Mutational analysis of a minibinder against septicolysin

The starting design was a 64-residue minibinder that lay against a largely helical surface of septicolysin from Lodderomyces elongisporus, using two helices and the loop between them.

Target sequence, possibly a single domain: MKLANALKLRANLQTDLKQQESEIRSNLVQQEGLTPSHDSNEQYQKYVLKLGELEKLIVAINYTNTKLRHEYNGQQKSITELILRIKEIKQMISLTELVISRGKAPTINTASDIRILSCVDMKKYDDKLEQLKLELLNLEMKLEEINWQVDLLER

Starting binder: QEFDEEELELTINEIKVNQRLLAISIENGEDDDDMELGGMSISDPKDNIKALKEELKEILALAQ

Backbone model:
Amino acid sequence: MKLANALKLRANLQTDLKQQESEIRSNLVQQEGLTPSHDSNEQYQKYVLKLGELEKLIVAINYTNTKLRHEYNGQQKSITELILRIKEIKQMISLTELVISRGKAPTINTASDIRILSCVDMKKYDDKLEQLKLELLNLEMKLEEINWQVDLLER
Amino acid sequence: QEFDEEELELTINEIKVNQRLLAISIENGEDDDDMELGGMSISDPKDNIKALKEELKEILALAQ
């Protein structure tokens, strides 16, 4: 299966296990003379089987992400390395936005003759922010492309 | 089962990358970072580090 389909299947299995756990909780006890809507032993076995399927899928996804290499900007990168770069760019965007927002000179108060001036070259940081946002977009598009091109590897 | 120096370097690099991802997760107080990255592939860097360190031991054993 494609990596994109494996990621979706992982999310569906996680949701299914959450639902099955809730059903098990609701069927553990019953009023004397009534029967539970579901057999708790059968529900437990079904949950364990589904959990085993999820664990195998997680291992395969992690193996695929760490072992395959993809060309990005003339270098060979794992999916894990691309994810790390995205997190780093998001942090740099947040810092650059802070510099722009806090580096603006305030309005001068009439009660003071002391002026507060901007210490930052706003054009420089606006250009940097634009470049960072473009790189983020390119990385996100590259990861989406990879997810649909790559087959899931099983160890 | 031949010793592969490139595989060794790639395995060490992946450990470093997962260690950095773990540090970022702790710094940000995040428990589930897969969902924030559009359902991206790493569910827990701690588990990846553990598996990669076991793989590293196997690679180094072939060098002897």

On the binder's first helix, Val17, Arg20, Leu21 and Ile24 covered the target stretch from Thr80 to Lys87, while Asn13 and Glu14 made polar contacts nearby. The binder's Leu37, Met40 and Ile42 gathered around target Ile83, and its second helix reached target Asn62 and Lys67. All structures and binding changes described here were computed, not measured in the laboratory.

Trial 1. Changing leucine 21 to lysine gave a predicted loss. This first-helix leucine had rested against target Leu84 and Lys87, and the variant could not be placed reliably. A positive charge probably suited neither the nonpolar Leu84 nor the similarly charged Lys87.

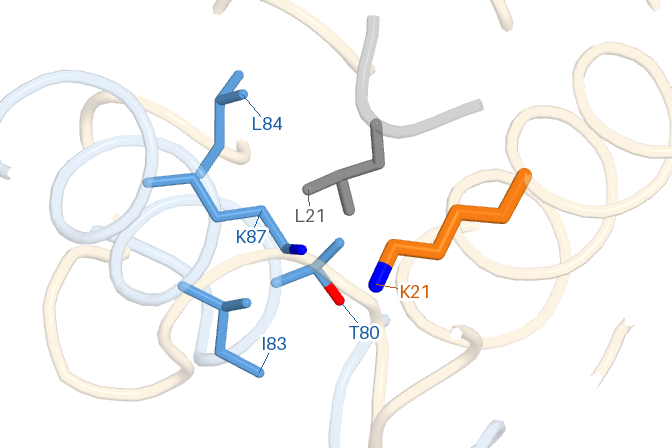
Leucine 21 to lysine, overlaid on the earlier pose, with the old side chain gray, the new one orange and target Thr80, Ile83, Leu84 and Lys87 blue. Dashes in these pictures mark polar contacts in a single prediction; the text counts only contacts that most of the models share.

Trial 2. A predicted loss followed the mutation of asparagine 48 to threonine. From the second helix, the asparagine had touched and hydrogen-bonded to target Asn62. The variant's placement was uncertain, but the shorter, branched threonine may have been unable to reach that partner.

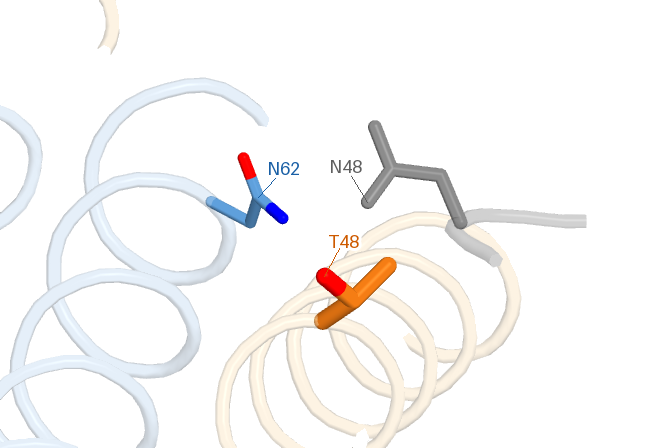
Asparagine 48 to threonine, overlaid on the earlier pose, with target Asn62.

Trial 3. Aspartate 34 to asparagine left predicted binding essentially unchanged. Neither residue made lasting contact with the target from this loop position, so the charge seemed to matter little. The starting design remained the current lead.

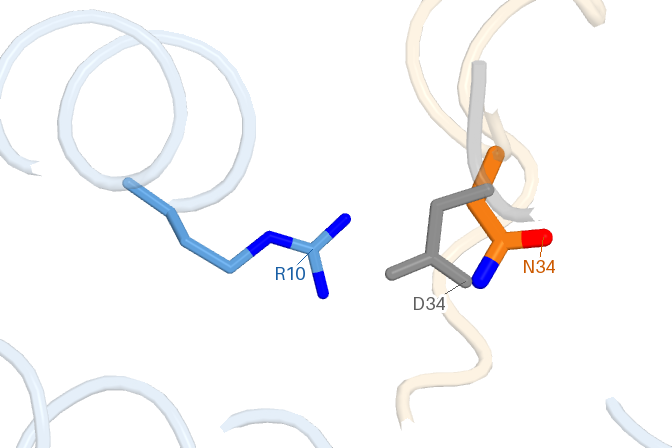
Aspartate 34 to asparagine, with target Arg10.

Trial 4. Replacing asparagine 18 with arginine produced a predicted loss. The asparagine, on the first helix, had only grazed target Thr80, yet the variant had no dependable binding position. There may have been too little room for a long, charged side chain.

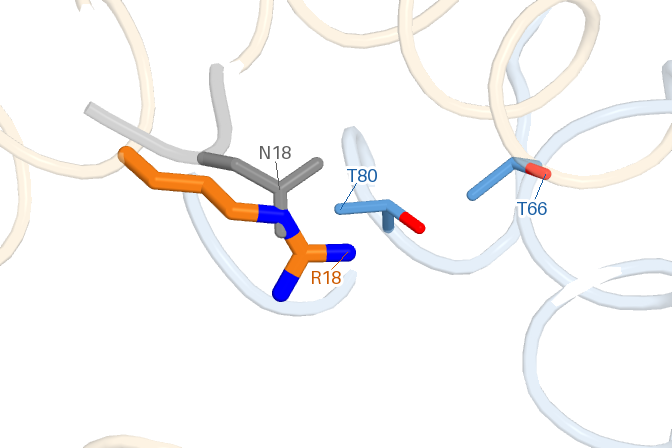
Asparagine 18 to arginine, overlaid on the earlier pose, with target Thr66 and Thr80.

Trial 5. Leucine 21 to glutamine registered as a predicted loss, with no settled arrangement of the complex. Glutamine is uncharged, so charge alone was unlikely to explain the first trial. Target Leu84 and the hydrocarbon stem of Lys87 appeared to prefer a nonpolar neighbour.

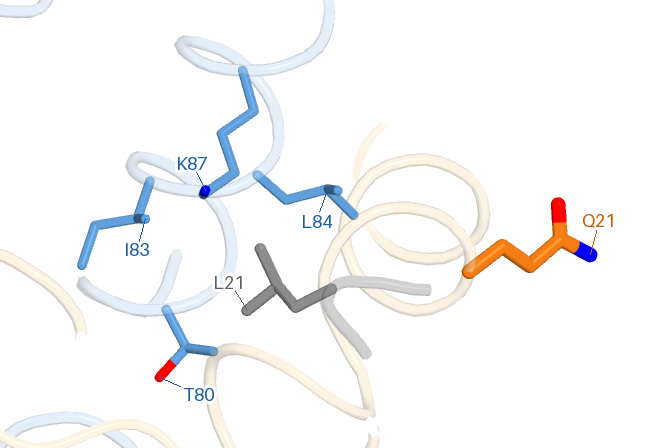
Leucine 21 to glutamine, overlaid on the earlier pose, with target Ile83, Leu84 and Lys87.

Trial 6. Exchanging isoleucine 42 for leucine led to a predicted loss. The isoleucine had leaned on target Ile83 from the second helix, whereas the variant could not be positioned with confidence. Since the two residues are isomers, the branching of the side chain presumably mattered.

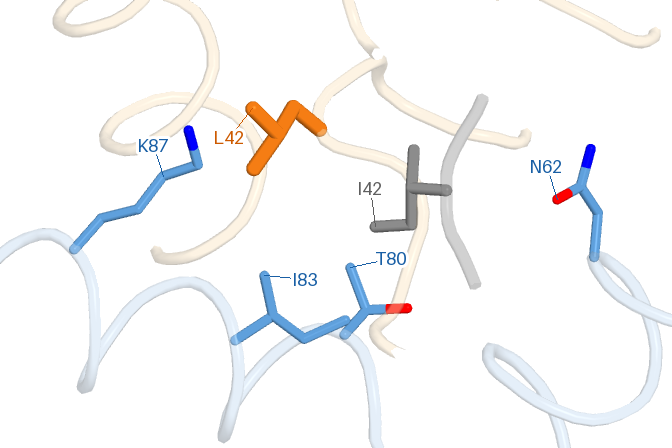
Isoleucine 42 to leucine, overlaid on the earlier pose, with target Asn62, Thr80, Ile83 and Lys87.

Trial 7. With leucine 21 changed to valine, the result was a predicted loss and an uncertain placement. Valine is nonpolar but one carbon shorter, which suggested that spanning target Leu84 and Lys87 required leucine's reach as well as its hydrophobicity.

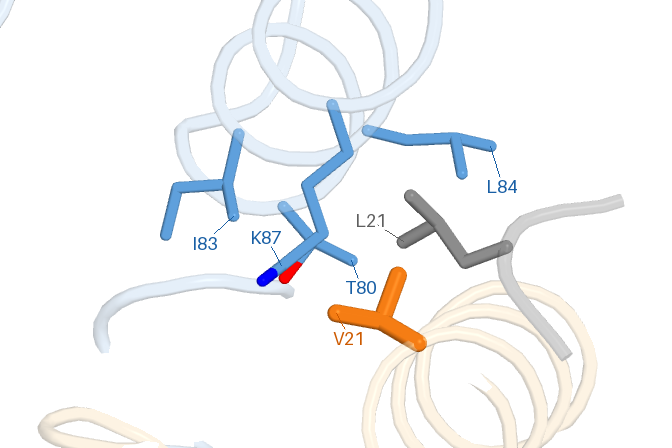
Leucine 21 to valine, with target Ile83, Leu84 and Lys87.

Trial 8. Glycine 38 to asparagine brought a large predicted gain. The loop glycine had made no persistent contact, whereas the asparagine nestled against target Leu7, Ile83 and Leu143 and hydrogen-bonded to target Asn147, plausibly anchoring the loop. The binder also shifted. Its Glu14 gained a hydrogen bond to target Thr80, and its Asp44 formed a salt bridge with target Arg10 and a hydrogen bond to target Asn62, while its Asn48 lost the bond to Asn62. This variant became the current lead.

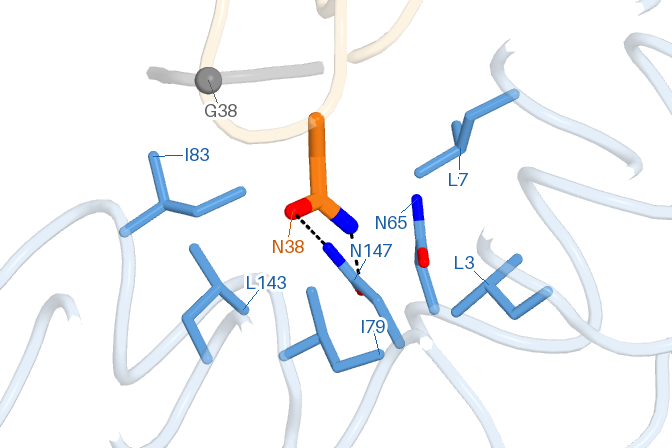
Glycine 38 to asparagine, with the old binder overlaid on the new pose, beside target Leu7, Ile83, Leu143 and Asn147.

Trial 9. Mutating methionine 35 to arginine yielded a predicted gain. The loop methionine had no regular partner on the target. The arginine sat near the like charge of target Arg10, and a salt bridge between binder Glu7 and target Lys67 disappeared, so the contacts did not explain the result. The current lead now carried both Asn38 and Arg35.

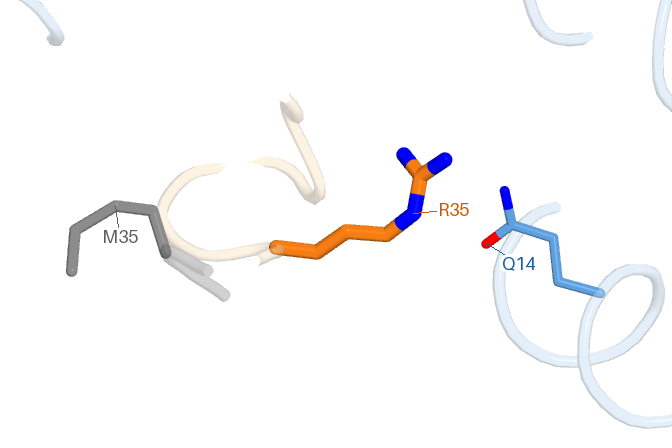
Methionine 35 to arginine, with the old binder overlaid on the new pose, beside target Gln14.

Trial 10. Glutamate 30 to glutamine caused a large predicted loss. This loop glutamate, originally paired with target Lys87, only brushed it in the current lead, and the glutamine made no stable contact. Binder Asp33 lost its salt bridge with target Lys18, and binder Leu37 came away from target Ile83 and Leu143. The charge may therefore have helped to hold the loop in position.

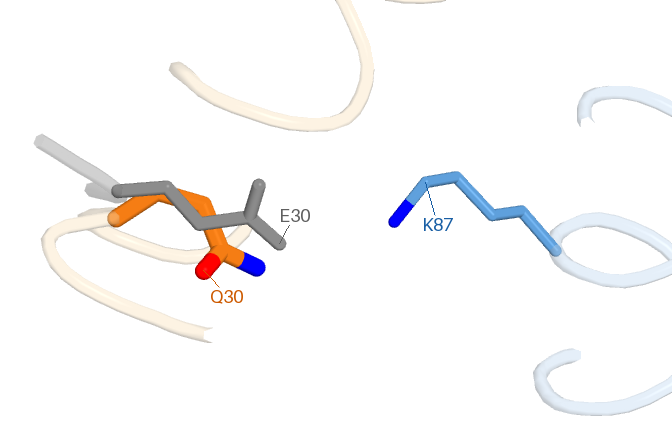
Glutamate 30 to glutamine, with target Lys87.

Trial 11. Substituting glutamate 14 with glutamine resulted in a large predicted loss. On the first helix, the glutamate had lain against target Thr66, formed a salt bridge with Arg69 and hydrogen-bonded to Ser78 and Thr80. Glutamine is similar in size, yet gave no reliable complex. The negative charge thus seemed important, despite the nearby target Glu81.

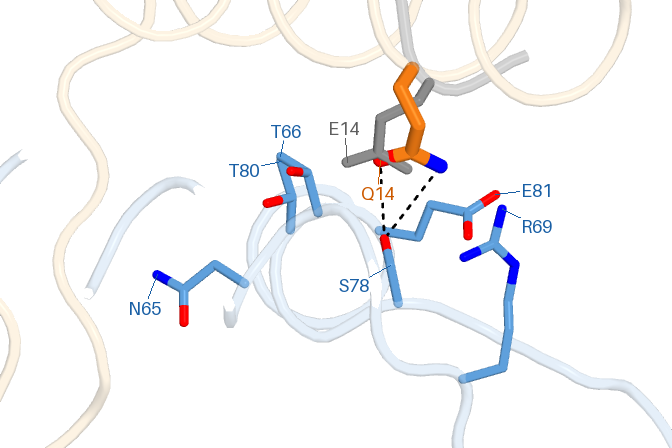
Glutamate 14 to glutamine, with target Thr66, Arg69, Ser78, Thr80 and Glu81.

Trial 12. For glutamate 36 to lysine, the predicted loss was large. The loop glutamate had formed a salt bridge with target Lys87, while the lysine found no steady partner, and binder Asp44 lost its bridge to target Arg10. Reversing the charge probably removed a tether and unsettled neighbouring contacts.

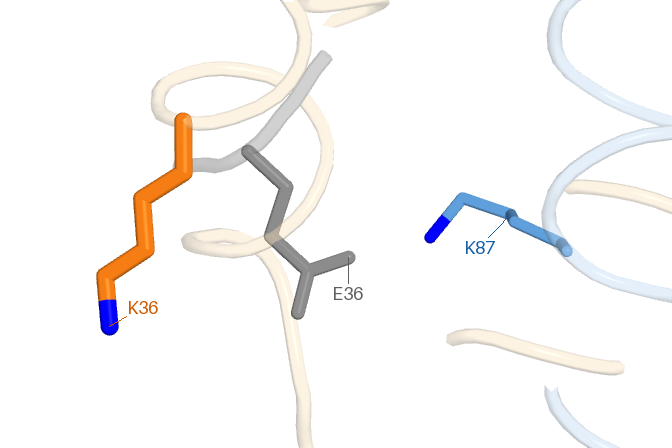
Glutamate 36 to lysine, with target Lys87.

Trial 13. A large predicted loss accompanied glutamate 14 to arginine, and the binder's position became uncertain. Arginine would present a positive charge to target Arg69 and could not accept hydrogen bonds from Ser78 and Thr80 as a carboxylate can. Together with the glutamine result, this pointed to a need for an acidic residue.

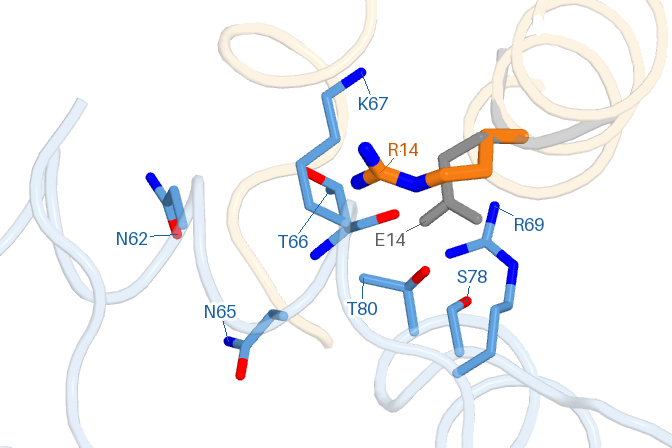
Glutamate 14 to arginine, overlaid on the earlier pose, with target Thr66, Arg69, Ser78 and Thr80.

Trial 14. Asparagine 38 to leucine incurred a large predicted loss, leaving no trustworthy model of the complex. Leucine might have suited target Leu7, Ile83 and Leu143, but its side chain could not hydrogen-bond to target Asn147. That bond, or asparagine's greater tolerance of tight backbone turns, may have been decisive.

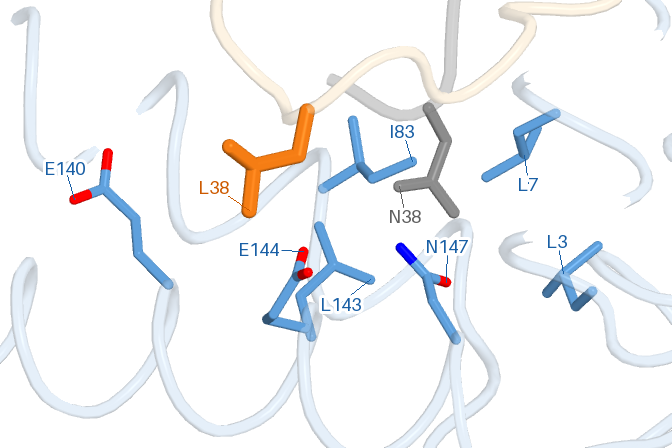
Asparagine 38 to leucine, overlaid on the earlier pose, with target Leu7, Ile83, Leu143 and Asn147.

Trial 15. Changing asparagine 18 to histidine came out as a large predicted loss. The asparagine had lightly touched target Thr66 and Thr80, and the ring pressed more fully on Thr80. Binder Glu14 lost its hydrogen bond to that threonine, binder Leu37 exchanged contact with target Leu143 for Lys87, and binder Arg35 moved away from target Arg10. As with arginine, added bulk seemed to disturb the fit.

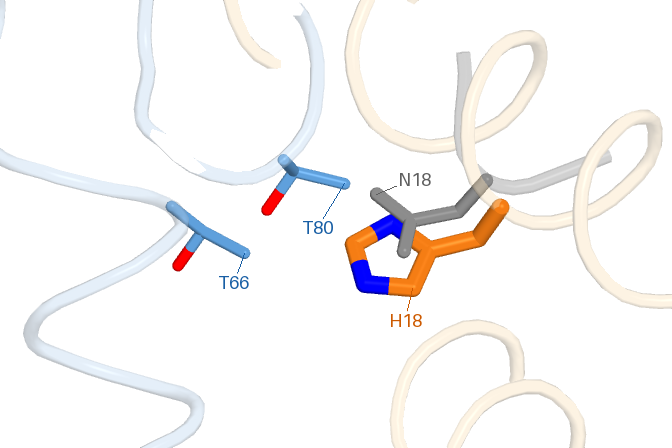
Asparagine 18 to histidine, with target Thr66 and Thr80.

Trial 16. Leucine 21 to threonine gave a large predicted loss. In the current lead, the leucine touched target Ile83 as well as Leu84 and Lys87, and without it no convincing placement emerged. Threonine is both shorter and more polar, combining the apparent drawbacks of the earlier replacements.

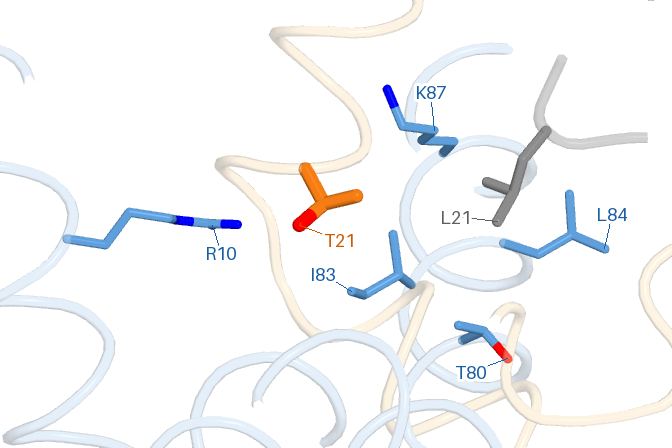
Leucine 21 to threonine, overlaid on the earlier pose, with target Ile83, Leu84 and Lys87.

Trial 17. The mutation of leucine 52 to glutamine ended in a predicted loss. This second-helix leucine had no consistent target contact, and the glutamine merely skimmed target Thr66. The contacts offered no explanation, although the leucine may have supported the binder's own fold.

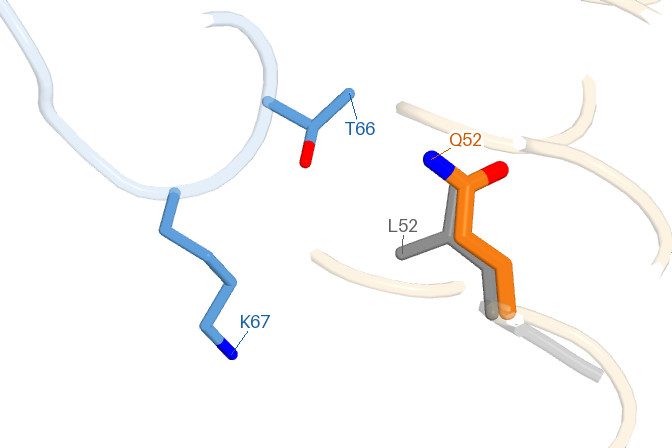
Leucine 52 to glutamine, with target Thr66 and Lys67.

The best design was that of trial 9, combining glycine 38 to asparagine with methionine 35 to arginine. It showed a large predicted gain over the start, and its interface was modelled with confidence.

Final binder: QEFDEEELELTINEIKVNQRLLAISIENGEDDDDRELNGMSISDPKDNIKALKEELKEILALAQ

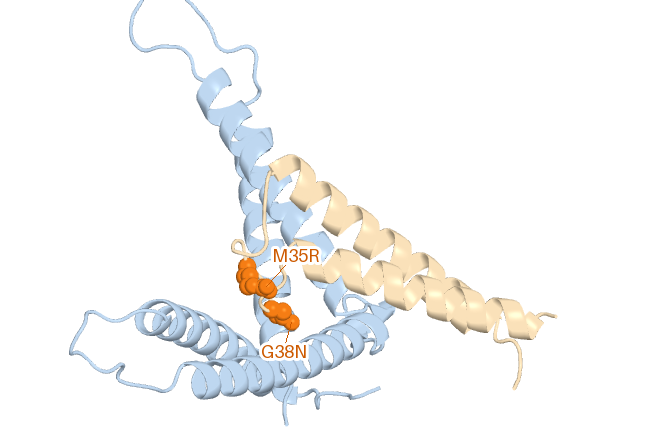
The final complex, with the target pale blue, the binder pale orange and the side chains that differ from the start as orange spheres.

Overall, the predictions favored nonpolar coverage of target Ile83, Leu84 and the stem of Lys87, bordered by well-placed polar groups. On the binder's first helix, this meant leucine at 21, flanked by Val17 and Ile24, and glutamate at 14 facing target Arg69, Ser78 and Thr80. In the loop, they favored asparagine at 38 to reach target Asn147, Leu37 against target Ile83 and Leu143, and glutamates at 30 and 36 near target Lys87. Arginine at 35 was also preferred, for unclear reasons. On the second helix, Asp44 and Glu55 met positive target residues, though neither was varied, and Ile42, Asn48 and Leu52 each outperformed the one alternative tried. The predictions argued against shorter or polar residues at 21, bulkier ones at 18, leucine at 38, and removing the negative charge at 14, 30 or 36.